Fitting a minibinder to an archaeal ABC transporter ATP-binding protein

A histidine on one of the target's helices stood out at this site, because both of the binder's contacting helices met it. The target was an ABC transporter ATP-binding protein from a Candidatus Bathyarchaeota archaeon, possibly just one domain of it, and the binder had 70 residues. All structures and effects of sequence changes were inferred from computed predictions, with nothing measured.

Target sequence: MLINMLKVKNLTKYFGGVRALSNLSFEIGGSKVFGIIGPNGSGKTTLFNVIMGIYSPDYGEIEFQGRSIKGLPPHKICRLGITKTHQTPRPFMNLTVLENLLVPLSVQSLKHEYAVDYALKILKLIGLDEVKDTYAGLLLPFQLRKLEIARALACRPKLLLMDEPAAGMRGREIDEMIEIINKIVRDMGVRVVLVDHRMELVAKVAERIMVMHQGTKIFEGDPAEVLNSQVVIQVYLGSGIV

Starting binder: MKKKRKFWKDGFELFEYLQYYALDLYKKYGIILTDEQIEEILDEADEKYDTDEELEEYIEELEKKLKKLQ

The two are predicted to dock like this:
Amino acid sequence: MLINMLKVKNLTKYFGGVRALSNLSFEIGGSKVFGIIGPNGSGKTTLFNVIMGIYSPDYGEIEFQGRSIKGLPPHKICRLGITKTHQTPRPFMNLTVLENLLVPLSVQSLKHEYAVDYALKILKLIGLDEVKDTYAGLLLPFQLRKLEIARALACRPKLLLMDEPAAGMRGREIDEMIEIINKIVRDMGVRVVLVDHRMELVAKVAERIMVMHQGTKIFEGDPAEVLNSQVVIQVYLGSGIV
Amino acid sequence: MKKKRKFWKDGFELFEYLQYYALDLYKKYGIILTDEQIEEILDEADEKYDTDEELEEYIEELEKKLKKLQ
Repeated sequence: MLINMLKVKNLTKYFGGVRALSNLSFEIGGSKVFGIIGPNGSGKTTLFNVIMGIYSPDYGEIEFQGRSIKGLPPHKICRLGITKTHQTPRPFMNLTVLENLLVPLSVQSLKHEYAVDYALKILKLIGLDEVKDTYAGLLLPFQLRKLEIARALACRPKLLLMDEPAAGMRGREIDEMIEIINKIVRDMGVRVVLVDHRMELVAKVAERIMVMHQGTKIFEGDPAEVLNSQVVIQVYLGSGIV
Repeated sequence: MKKKRKFWKDGFELFEYLQYYALDLYKKYGIILTDEQIEEILDEADEKYDTDEELEEYIEELEKKLKKLQ
């Protein structure tokens, strides 16, 4: 049994003179859902892109299941079992819902019949099975959000990085997204890292939460500790978000 | 004057687009790429090709090679 799913140590990333991540350290050990919150511009999306190999870190280390992933391109990181959703859904609009899942499955050396069966199981879990033959360009906004998650699940990940999966959603749609996250963890055994700026949303699903500000970790704890942290509250007040 | 890629902005999106092409190869020719072939294609695409045109040319040449192996 692996001790740590993901371990990040002293991770630093510059874009020109701007330090987007600054000596960031954290681990995902036993948590099935790990939350990352913070004001916009705190480095959350940069962190996901560094983990996915989109950006190389300037300093620091990243280990996945005890193995360094620093310097690996996105396709090799995906092969190891890490993938992400896009912050804004980016499906292939001219393919059906089912075909959009077959895209990532087509590079996994699977028989077509198995790939289709696997895709259909994902669609049922996500609640898109009845629109499997609909072109993605015809989907409603919430359906596109669900398709983005389904596309990522079709990569058959061990660790899924979810970037604001419920952005722009209200009430029942948020509750359904929370239920989907719980189903993914429970029924597929996928570990989730959830990024959102909404503290209350993340507190409903995450077992442990890291709070980022200006590229650093300023707090880490369970949902109750984070919700009651004066340091965290002051950062959100100082950012002008609240 | 800007040289912009039509379909992807980074290596993750390039990977997604190459997955799309792998499905297209299956639909056209019944080809299922091995893990080694996929990694070679992705490594070469990531290192060599800066535009969608160069990638499309690479894929066309790959297609010709794969047809001959059938």

That histidine was the target's H75, touched by F15 on binder helix 1 and by L42 and D43 on helix 2. Helix 1 made most of the other contacts.

The L23→Y mutant was predicted to bind about as well as the start. On helix 1, leucine had rested against the target's L102 and V103. Tyrosine kept both, reached S106 and hydrogen-bonded to E99. However, binder F15 lost the target's V107, and binder Q19 lost a backbone hydrogen bond to S106, perhaps cancelling the gain. The starting design stayed.

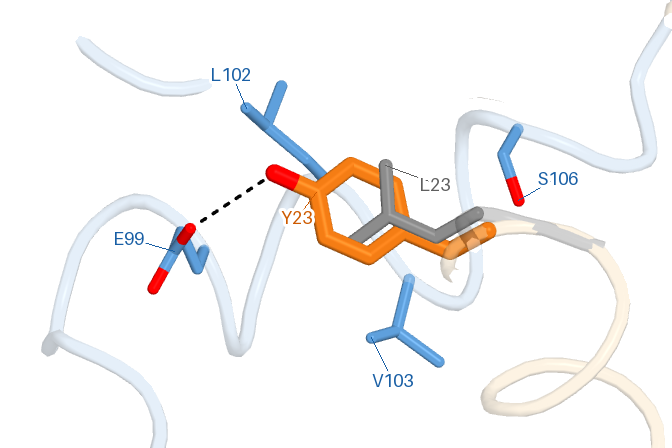
L23→Y beside target E99, L102, V103 and S106, with the old side chain gray, the new one orange and target residues blue. Each close-up shows one of several predicted models, with close polar atoms joined by dashes; some don't hold up in repeat predictions, and the text doesn't count them.

With L23→Y + L42→F included, the binder was expected to outbind the start. Y23 made much the same trade, also touching the target's L95, while F42 lay against H75 as leucine had. Since tyrosine alone had made little difference, phenylalanine probably supplied the gain, at least alongside Y23. A flat ring may cover a histidine better than a branched chain does. This became the best design so far.

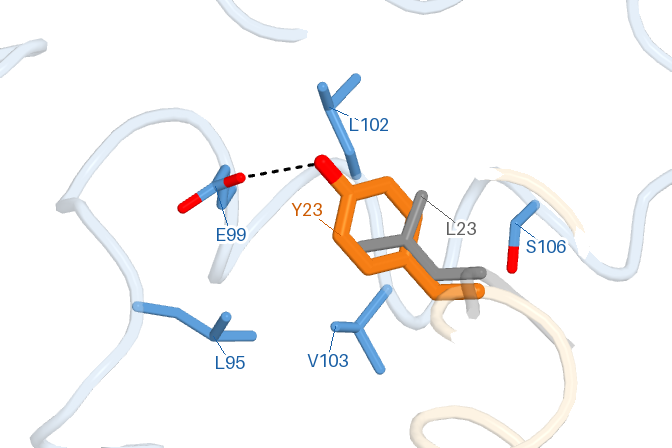
L23→Y with target L95, E99, L102, V103 and S106.

Adding Y20→R made no real difference to predicted binding, and it was not kept. Arginine touched the same target residues from helix 1 as tyrosine had: F92, L95 and V103. Its long hydrocarbon stem could presumably stand in for the ring.

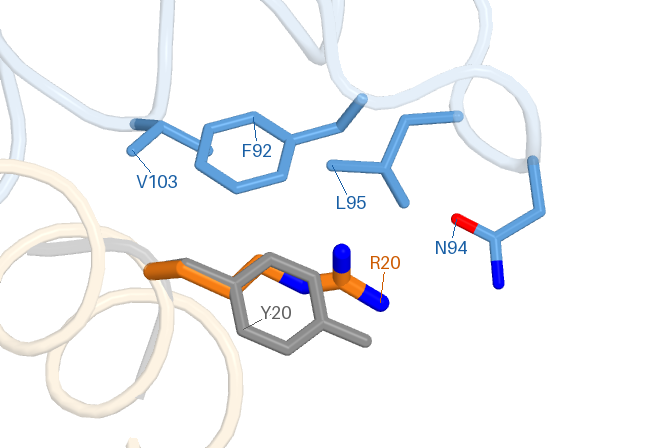
Y20→R among target F92, N94, L95 and V103.

The Y20→E + F42→L mutant bound worse in the model than the best design so far and was dropped. Glutamate retained the target's F92 but lost L95 and V103, as might be expected of a shorter, charged side chain on a greasy patch. Leucine still touched H75, but undid the earlier ring replacement. Either change could have contributed.

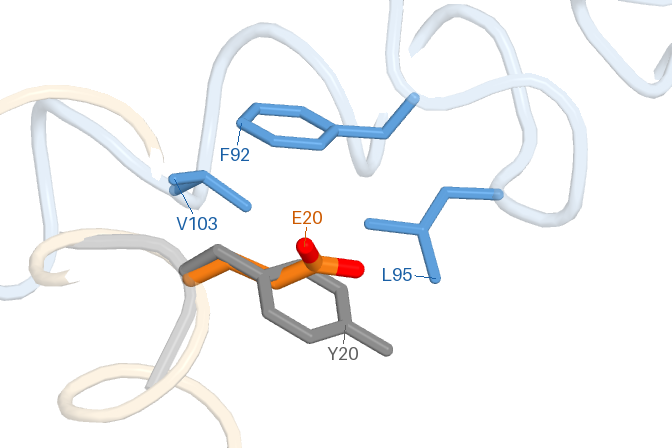
Y20→E near target F92, L95 and V103.

Carrying D35→P + F42→W, the binder was predicted to track the best design so far closely. On helix 2, proline gave up aspartate's hydrogen bond to the target's S109 and only grazed that area. Tryptophan spread from H75 onto P73 and P74, while binder D43 lost its hydrogen bond to H75. Wider coverage may have offset the lost bonds. Neither replacement stayed.

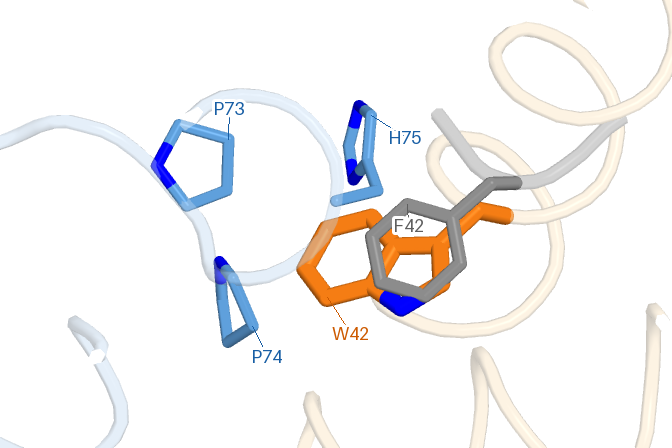
F42→W against target P73, P74 and H75.

Introducing G11→Y made predicted binding far weaker, so glycine remained. This helix 1 position had only brushed the target's P74. Tyrosine made real contact with it, but binder D10 lost I54, and binder F12 lost both P74 and C78. The likely explanation was crowding, with the new ring keeping its neighbours from settling onto the target.

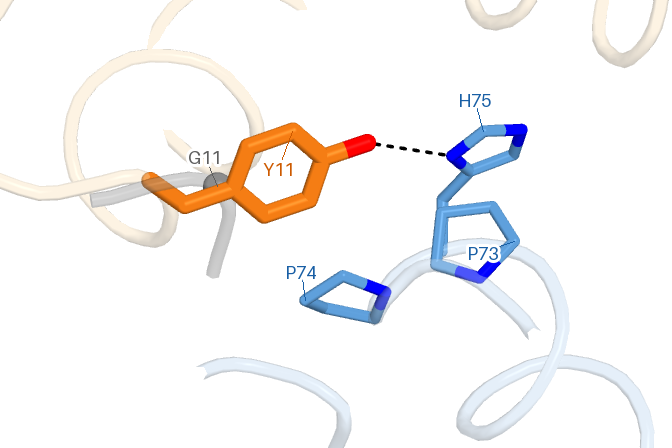
G11→Y next to target P73, P74 and H75.

The Y20→M mutant was computed to bind about as well as the best design so far and was set aside. Methionine held the target's F92 and V103 but not L95, and binder Y23 gained a backbone hydrogen bond to S106. Like arginine, it suggested that a long side chain with enough nonpolar surface could serve here.

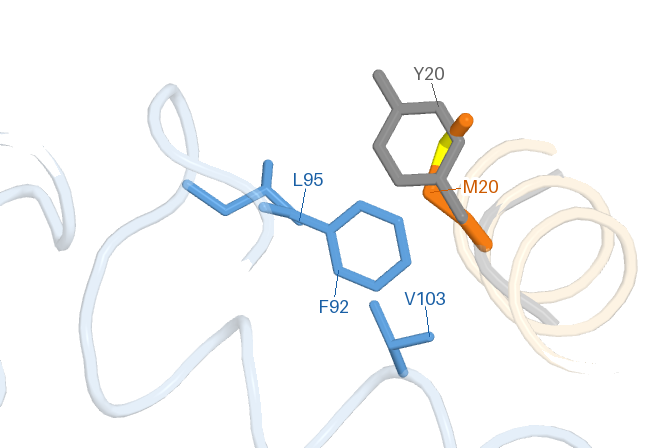
Y20→M with target F92, L95 and V103.

With D10→V + E16→N present, the binder was expected to fall far short of the best design so far. In the loop before helix 1, valine scarcely reached the target's I54, which aspartate had rested on. Within the helix, E16 had hydrogen-bonded to the target's H86 and formed a salt bridge with R151. Shorter, neutral asparagine did neither, and binder Y20 also lost V103. Losing those polar anchors was a plausible cause, though the replacements were never separated. Both were discarded.

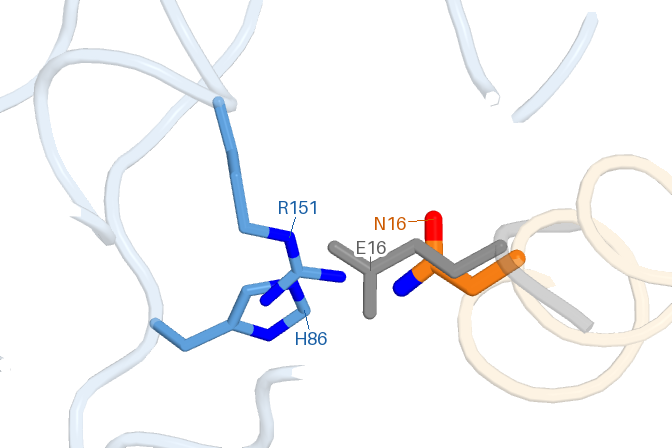
E16→N near target H86 and R151.

Adding F15→L left predicted binding essentially unchanged, and phenylalanine stayed. Leucine touched the target's H75 and C78 just as the ring had, so a smaller hydrophobic side chain seemed sufficient.

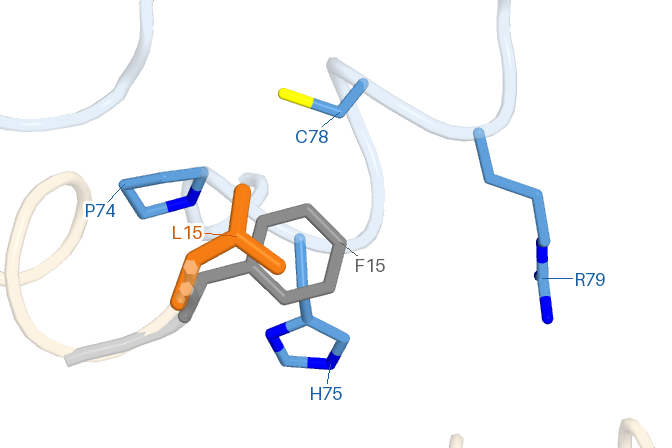
F15→L beside target P74, H75, C78 and R79.

The E13→R mutant was also modelled to bind about as well, and was not adopted. On helix 1, glutamate had touched the target's H86 and formed a salt bridge with R90. Arginine lost both interactions and lay against R90, positive charge beside positive charge. The contacts did not explain this tolerance.

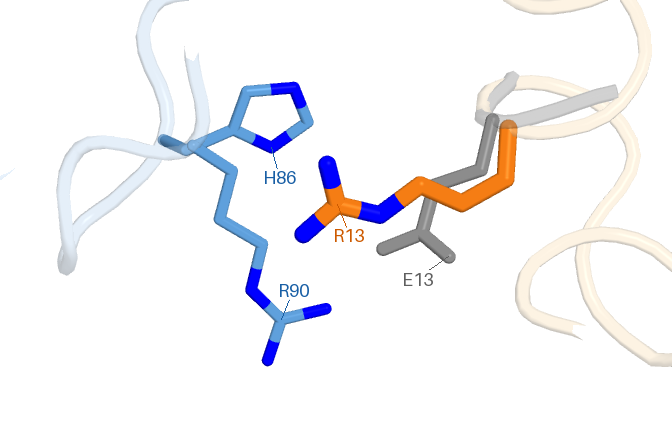
E13→R with target H86 and R90.

With D46→Y in place, the binder was predicted to outbind the best design so far. Aspartate at this helix 2 position had made no lasting target contact, whereas tyrosine lay across P73, P74 and H75. Proline and histidine rings are good partners for an aromatic face, which probably explained the gain. Binder D43 also formed a salt bridge with the target's K76 in this design, which became the new best design so far.

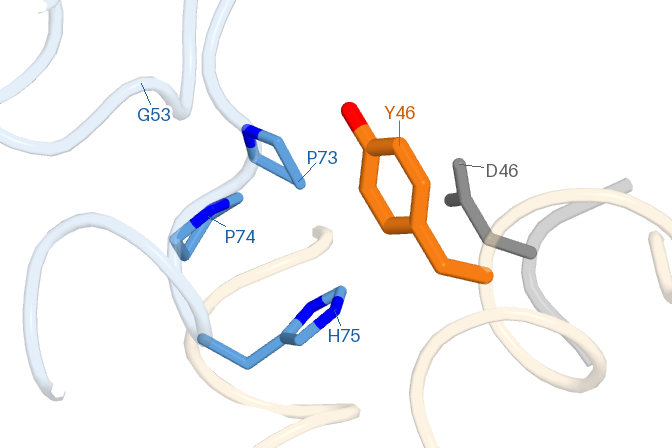
D46→Y near target G53, P73, P74 and H75.

Adding F15→L + D43→Y weakened predicted binding, and the pair was dropped. L15 again kept the target's H75 and C78. Y43, however, found no stable contact, forfeiting aspartate's hydrogen bond to H75 and salt bridge with K76, and binder Y46 lost H75. Because F15→L had been tolerated alone, albeit before Y46 arrived, D43→Y was the likelier cause.

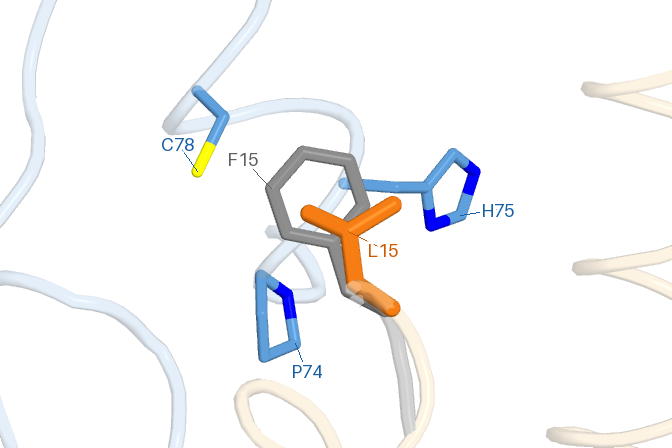
F15→L with target P74, H75 and C78.

The K2→L mutant was predicted to bind about as well as the best design so far and was not retained. Neither side chain, in the loop at the binder's N-terminus, engaged the target consistently.

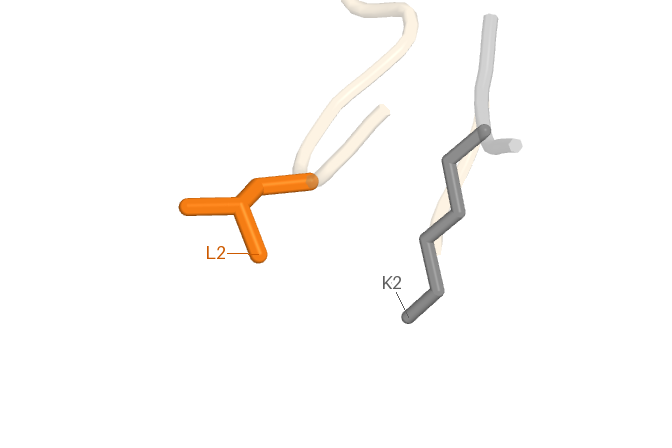
K2→L with the old binder laid onto the new pose and no target residue close enough to draw.

Carrying Y46→R, the binder was expected to underperform the best design so far, so tyrosine stayed. Arginine kept only the target's P73, losing P74 and H75, and binder D43 lost its salt bridge with K76. A flexible, charged chain apparently could not replace the ring on this patch.

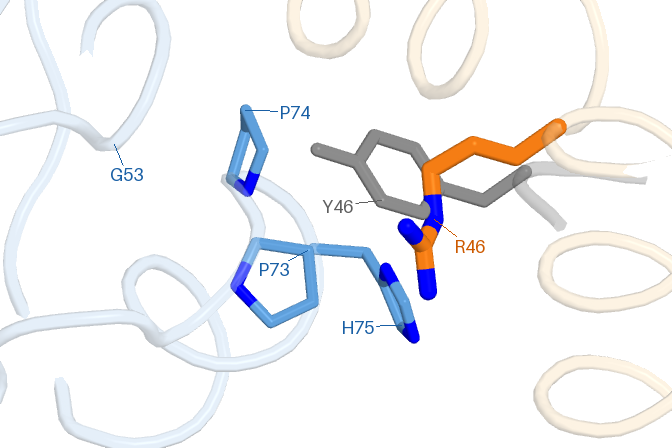
Y46→R near target G53, P73, P74 and H75.

Adding A22→V + E61→K made little difference to predicted binding, and neither was kept. On helix 1, valine pressed against the target's S106 and V107, which alanine had only skimmed. Binder F42 gained V107, but binder F12 lost C78, possibly evening things out. Position 61, on helix 3, made no regular target contact with either charge.

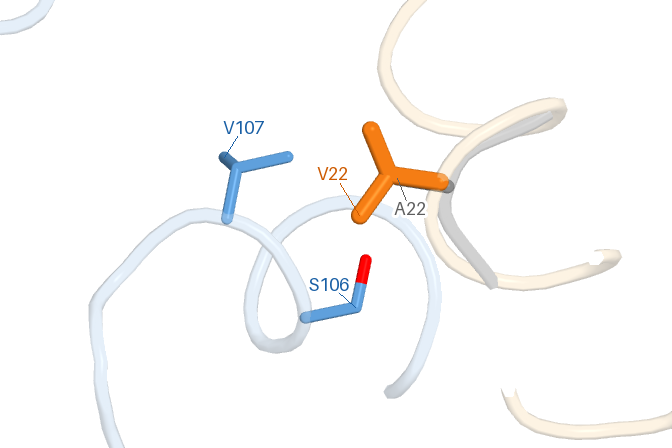
A22→V against target S106 and V107.

The best design overall carried L23→Y + L42→F + D46→Y. It had a confidently modelled interface and was predicted to bind better than the start.

Final binder: MKKKRKFWKDGFELFEYLQYYAYDLYKKYGIILTDEQIEEIFDEAYEKYDTDEELEEYIEELEKKLKKLQ

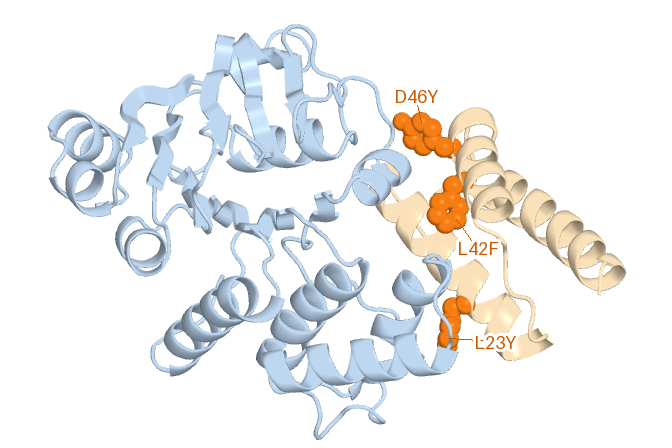
The final complex, with the target pale blue, the binder pale orange and side chains that differ from the start as orange spheres.

For this target, the predictions favored aromatic rings at binder positions 42 and 46, covering the target's P73, P74 and H75, with an aspartate at 43 pairing with H75 and K76. On helix 1, they favored a tiny residue at 11, apparently leaving F12 room to sit among the target's M52, I54, P74, C78, K84 and H86, although F12 itself was never varied. They also supported keeping E16 against the target's H86 and R151, along with binder D10. The evidence for positions 10, 16 and 43 came from paired replacements.

Elsewhere the predictions allowed more freedom: phenylalanine or leucine at 15, leucine or tyrosine at 23, either charge at 13, and tyrosine, methionine or arginine at 20 to cover the target's F92 and V103. They argued against bulk at 11, arginine at 46 and, less certainly, glutamate at 20 or removing the acids at 16 and 43. Extra contact tended to pay off in the models only when the neighbouring side chains held on to theirs.